Designing a minibinder against an NAD(P)/FAD-dependent oxidoreductase

The surface this binder covers has three parts: an exposed strand, a helix beside it, and the loops around them. It belongs to an NAD(P)/FAD-dependent oxidoreductase from unclassified Candidatus Saccharibacteria. The 83-residue binder pairs its third strand with the target's strand and lays its own helix against the target's helix.

Target sequence: MRVDEVLVAAGRVPEVDLGLENAGIEYTPKGIEVNEHLQTTAKHVFAAGDVLGRSNSFTHTALLESRIAAHNMLNKNKVTPDYTASPRLTFTFPGIASVGLTENECIKRDLQVKTGLAPLNMIARSNTSDFRDGFVKIIADKKGVVLGATVVAPHASEIIHELALAVKYELTASEVANTPHAFLSWSEAVRVAASRIKL

Starting binder: VRITIISDDVDDGAAAFADRVADAIAEDDDDVDVEVRVSNSDSRVNADDDGDDDDTFILIFQINDYTFIFKVTKKNKRFLVHH

Here is the predicted structure of the unmutated complex.
Amino acid sequence: MRVDEVLVAAGRVPEVDLGLENAGIEYTPKGIEVNEHLQTTAKHVFAAGDVLGRSNSFTHTALLESRIAAHNMLNKNKVTPDYTASPRLTFTFPGIASVGLTENECIKRDLQVKTGLAPLNMIARSNTSDFRDGFVKIIADKKGVVLGATVVAPHASEIIHELALAVKYELTASEVANTPHAFLSWSEAVRVAASRIKL
Amino acid sequence: VRITIISDDVDDGAAAFADRVADAIAEDDDDVDVEVRVSNSDSRVNADDDGDDDDTFILIFQINDYTFIFKVTKKNKRFLVHH
Repeated sequence: MRVDEVLVAAGRVPEVDLGLENAGIEYTPKGIEVNEHLQTTAKHVFAAGDVLGRSNSFTHTALLESRIAAHNMLNKNKVTPDYTASPRLTFTFPGIASVGLTENECIKRDLQVKTGLAPLNMIARSNTSDFRDGFVKIIADKKGVVLGATVVAPHASEIIHELALAVKYELTASEVANTPHAFLSWSEAVRVAASRIKL
Repeated sequence: VRITIISDDVDDGAAAFADRVADAIAEDDDDVDVEVRVSNSDSRVNADDDGDDDDTFILIFQINDYTFIFKVTKKNKRFLVHH
């Protein structure tokens, strides 16, 4: 296969030149060290967002982390950030969005899963828009509970939120497939992918 | 709740992030003062040891090219009762 262009998308490098050594805060060039409550090695100092150097540093994860840090600094009952239903995005065209577990993560955890895949050429909107590349893939456990999803489509960042809700509230692929999806929407691919998960 | 932004050159994007984080802090405890310092290049964390104080906390928050240092102080209202 011959290609004319190569896309390179590197993640962000956090800024750590913040006087951290004088504050007794441990860090690496990749970010500030925190415990599971987002507390640094300095007892009264917390950190959130890009400064942590994590691979899924998005605005919405940074805001989630700031809320967890705020809770933990103000309350004795500490909590841990939950990224389970936090979407992951690449803003290409078509867009790429995912949520929950990937197939590789399921394999690493030795989970038995079922997948449903809907190429976009199977839905009306793809054909009326003359854009047929892409897919929706949904991963469910053997009870049909949605564990994760990947969307490669126009408006992937919009489509993924239905699946984030499904992951968060442990909805089944059947519940997703049996929910009406608007005709000519890109989200019809979600319905098709979910319907392809057979128990 | 008292929210103070310390920087004269904060653009609208940085101010919006500062406000959202400060509002999240205030939602957990509306009896706090929040002071936020925003930097485009030269923010420094001061380990303020004069307040080895359970009532003062620092949040280092970084998003995009912005660095925010939030200083959160719980307000302890004391009623002075004369005997």

All structures and binding outcomes here come from computation, and none has been measured. Each variant makes one swap in the working design, the best binder so far, and is compared with it.

Variant 1. Problem: Binder loop residue V45 makes a backbone hydrogen bond with target L18. Does V45H render the binder less effective? Solution: Yes, it is predicted to be less effective, so V45 stays. The histidine only grazes target D17, L18 and G19. The backbone bond disappears, as do contacts from binder R44 and I60, suggesting that the bulkier ring unsettles the loop.

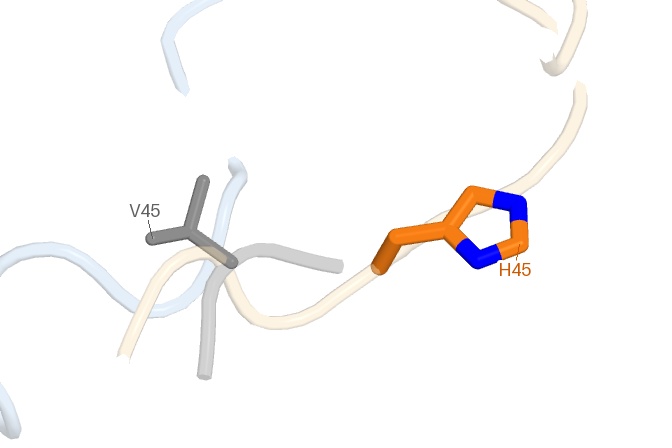
V45H, with the old binder laid onto the new pose and no target residue near enough to draw; close-ups show the old side chain in gray, the new in orange and target residues in blue. Throughout, dashed lines are the polar contacts of just the one model drawn; only those that persist from model to model count as bonds in the text.

Variant 2. Problem: Binder K77 sits in a loop with no lasting target contact. Does K77D do anything to binding at all? Solution: Not really, it is predicted to be neutral and is not kept. Aspartate finds no steady partner either, which may explain why the charge reversal is tolerated, although binder V32 and K74 each lose a contact with target L74.

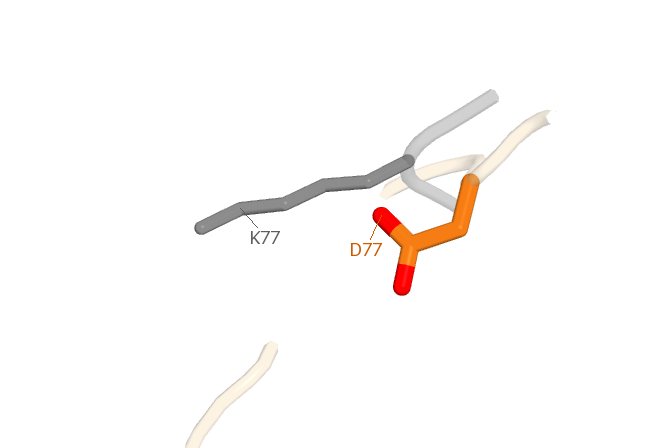
K77D, with no target residue near enough to draw.

Variant 3. Problem: In the binder's third strand, I58 makes backbone hydrogen bonds with target H44 and F46 and rests against target V45. If you tried I58V, what would you anticipate? Solution: Essentially no change in predicted binding, so I58 stays. Valine, also branched and well suited to strands, keeps these contacts. Binder R44 and K74 lose hydrogen bonds to the target backbone at no apparent cost.

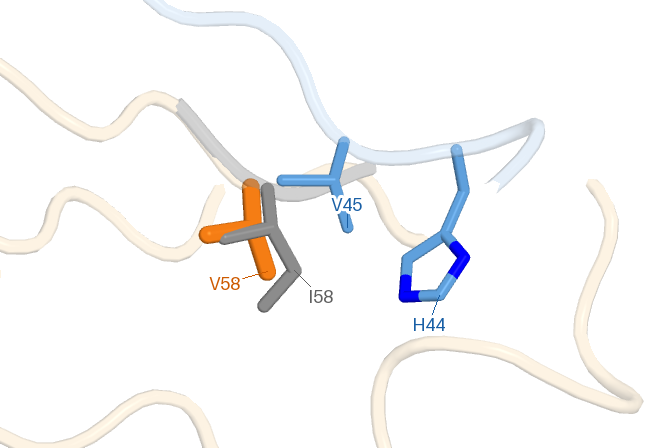
I58V beside target H44 and V45.

Variant 4. Problem: Binder loop residue A47 just brushes target N22 and A23. What is A47V likely to do to binding? Solution: Likely enhance it, according to the prediction, and the swap joins the working design. V47 packs against target A23 and makes a backbone hydrogen bond with L18. Binder N46 gains contacts with target L18 and G19, while binder V32 and R44 lose some of theirs. The larger nonpolar side chain probably seats the loop better on this hydrophobic patch.

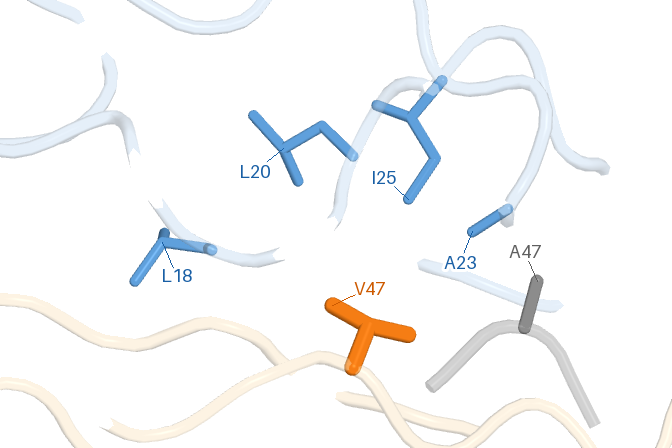
A47V near target L18, L20, A23 and I25, with the old binder laid onto the new pose.

Variant 5. Problem: Q62, in the binder's third strand, touches target P14, E15, D50 and V51. Its backbone pairs with target A48 and D50, and its side chain hydrogen-bonds to the backbone of E15. Does Q62L make the binder less effective? Solution: Yes, far less effective in the prediction, and Q62 stays. No reliable bound arrangement emerges, so new contacts cannot be described. Leucine has no amide to bond with E15, a plausible cause.

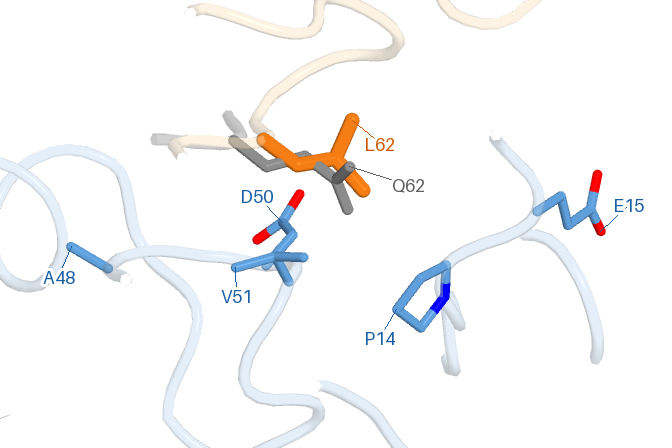
Q62L among target P14, E15, A48, D50 and V51.

Variant 6. Problem: K74, in the binder's fourth strand, lies against target L74. Does K74S affect binding at all? Solution: Yes, it weakens predicted binding and is dropped. Serine hardly reaches the leucine, suggesting that lysine's long hydrocarbon stem supplies useful packing. Contacts with the target helix also shift: binder R20, V21 and A24 lose theirs, while F17 and L59 gain others.

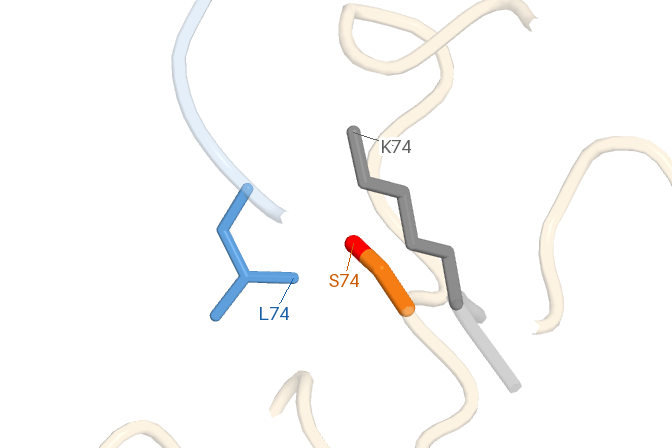
K74S beside target L74.

Variant 7. Problem: Binder loop residue N46 touches target L18 and G19 and hydrogen-bonds to the G19 backbone. What outcome would you anticipate from N46D? Solution: Essentially no change in computed binding, so N46 stays. Aspartate, similar in shape, keeps the packing but loses the hydrogen bond, which seems to contribute little.

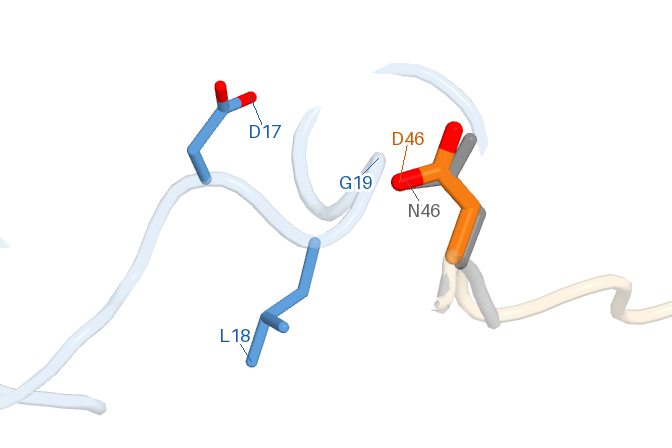
N46D beside target D17, L18 and G19.

Variant 8. Problem: Binder Q62 lies among target P14, E15, D50 and V51, its amide bonded to the E15 backbone. What is Q62M likely to do? Solution: Likely diminish binding greatly, the prediction says, so it is discarded. Methionine preserves that packing and the backbone bonds to target A48 and D50, but not the bond to E15. Binder N46 and V47 also lose some packing. Since leucine and methionine both lack the amide, its hydrogen bond is probably what matters.

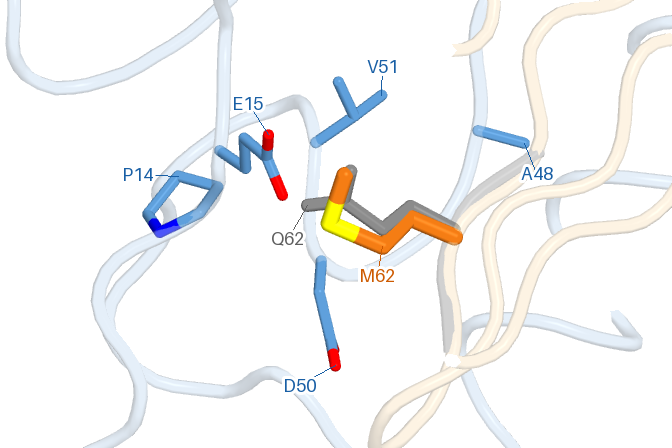
Q62M among target P14, E15, A48, D50 and V51.

Variant 9. Problem: With A47V in place, binder I58 still pairs with target H44 and F46 and touches target V45. Does I58V now render the binder less effective? Solution: No, it is predicted to be about equally effective, and I58 stays. Valine retains the same contacts, so isoleucine's extra carbon appears dispensable.

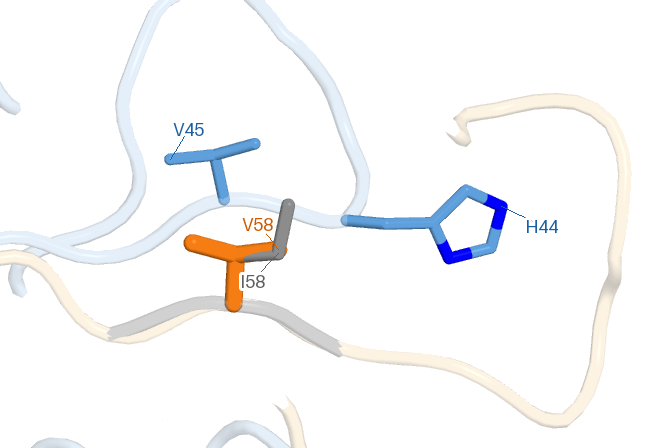
I58V next to target H44 and V45.

Variant 10. Problem: Binder loop residue V47 rests on target A23 and shares a backbone hydrogen bond with L18. Does V47I do anything to binding? Solution: Not really, it is neutral as modelled, and V47 stays. Isoleucine still meets A23, but the backbone bond goes, along with binder N46's packing against target G19. Added nonpolar surface may offset these losses, though the contacts do not show this.

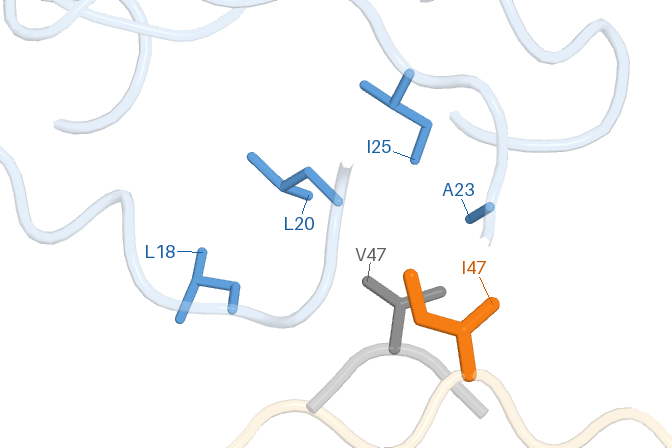
V47I near target L18, L20, A23 and I25.

Variant 11. Problem: L59, in the binder's third strand, packs against target F46 and A47. If you tried L59R, what would you expect? Solution: A steep decline in predicted binding, so L59 stays. The binder can no longer be placed on the target with confidence. A likely reason is that arginine's long, charged side chain is costly to bury against nonpolar residues.

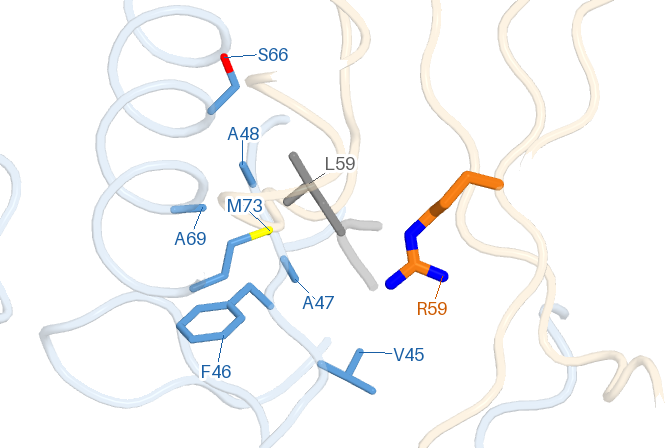
L59R laid onto the earlier design's pose, with target V45, F46, A47, A48, S66, A69 and M73.

Variant 12. Problem: D28, in the binder's helix, touches target H71 and hydrogen-bonds to it. What is D28V likely to do to binding? Solution: Likely enhance it, as computed, and the swap enters the working design. Valine gives up the hydrogen bond but packs against target A70, H71 and L74, and binder F57 now reaches L74 too. This largely nonpolar end of the target helix seems to suit a hydrophobic partner better than a charged one.

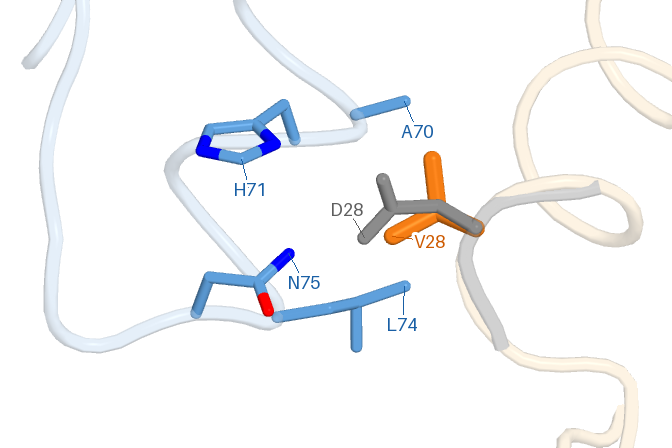
D28V beside target A70, H71, L74 and N75.

Variant 13. Problem: With D28V added, binder I58 keeps its backbone bonds to target H44 and F46 and its contact with target V45. Does I58V make this binder less effective? Solution: No, predicted binding is about equal, and the swap is not kept. The contacts again survive, consistent with a position that works mainly through its backbone.

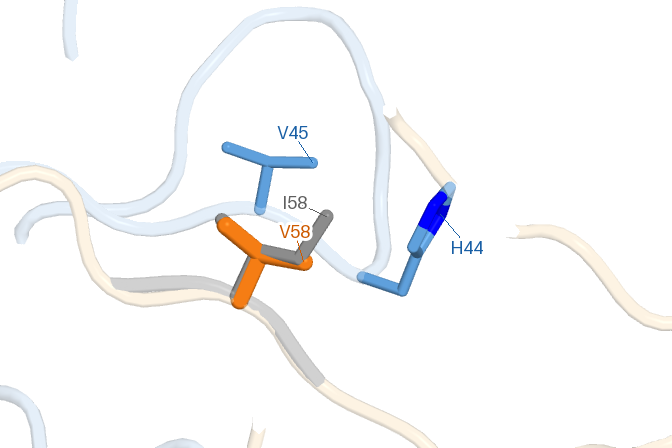
I58V alongside target H44 and V45.

Variant 14. Problem: Binder loop residue N46 now touches target L18 and hydrogen-bonds to the G19 backbone. Does N46D have any effect here? Solution: Not really, the prediction is neutral, and N46 stays. Aspartate lies against both residues without the hydrogen bond, again suggesting that the bond is optional.

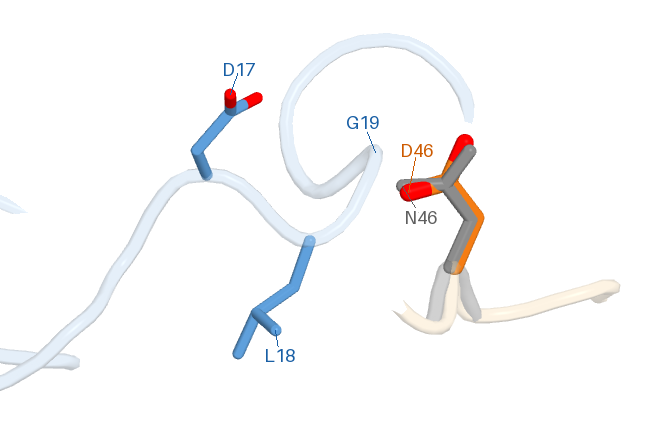
N46D next to target D17, L18 and G19.

Variant 15. Problem: Binder N64, in the loop after the third strand, hydrogen-bonds through its backbone to target D50. What would you anticipate from N64G? Solution: Essentially no change in modelled binding, so N64 stays. Glycine makes the same bond, which needs no side chain and probably explains the tolerance. Binder A24 loses contact with target R67 without evident penalty.

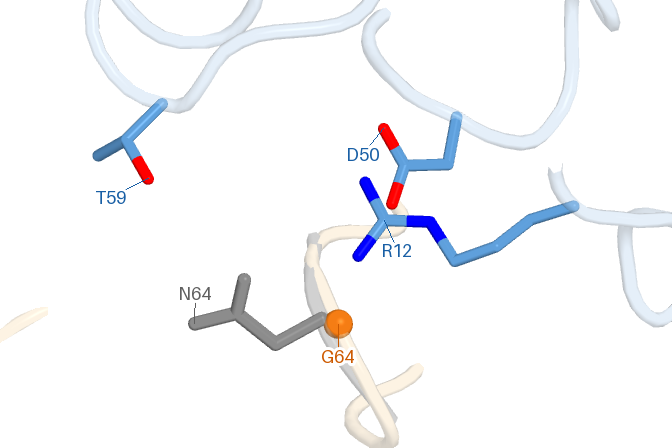
N64G near target R12, D50 and T59.

Variant 16. Problem: I63, ending the binder's third strand, leans on target T59 and A62. What is I63V likely to do to binding? Solution: Likely nothing, by the prediction, and I63 stays. Valine reaches both residues, so the smaller branched side chain appears sufficient.

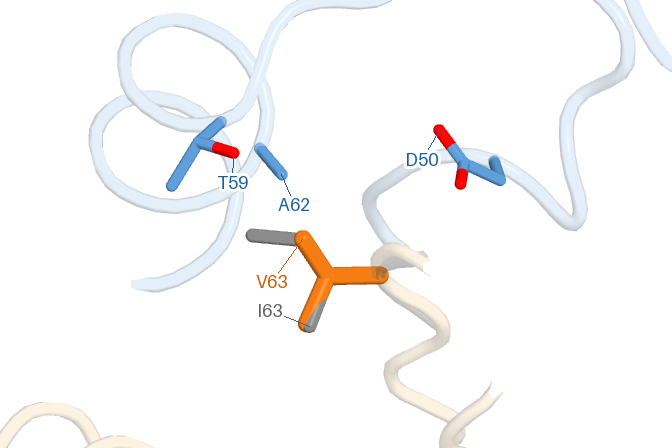
I63V near target D50, T59 and A62.

The best design overall carries A47V and D28V. It is predicted to bind far better than the starting binder, with a confidently modelled interface.

Final binder: VRITIISDDVDDGAAAFADRVADAIAEVDDDVDVEVRVSNSDSRVNVDDDGDDDDTFILIFQINDYTFIFKVTKKNKRFLVHH

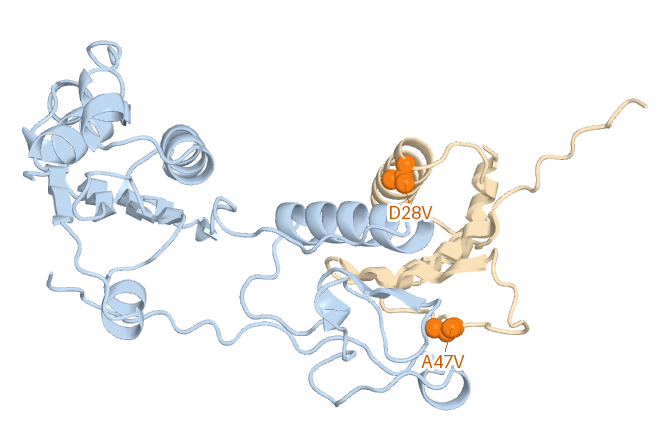
The whole final complex, with the target in pale blue, the binder in pale orange and the side chains from A47V and D28V as orange spheres.

The predictions favor a binder whose third strand pairs with the target backbone from H44 to D50, with nonpolar side chains at binder F57, L59, I60 and F61 covering the strand and its surroundings. Of these, only L59 is varied, and it fares far better than arginine. Binder position 62 favors glutamine, probably for its hydrogen bond to target E15.

Around that strand, the predictions favor valine or isoleucine at binder position 47 against target A23, valine at 28 against target A70, H71 and L74, and a long side chain such as lysine at 74 against target L74. Binder positions 58 and 63 accept isoleucine or valine, while 46 and 77 tolerate aspartate and 64 tolerates glycine. The predictions argue against a purely nonpolar side chain at 62, a charged arginine at 59, a short serine at 74 and, at least in the starting loop, histidine at 45.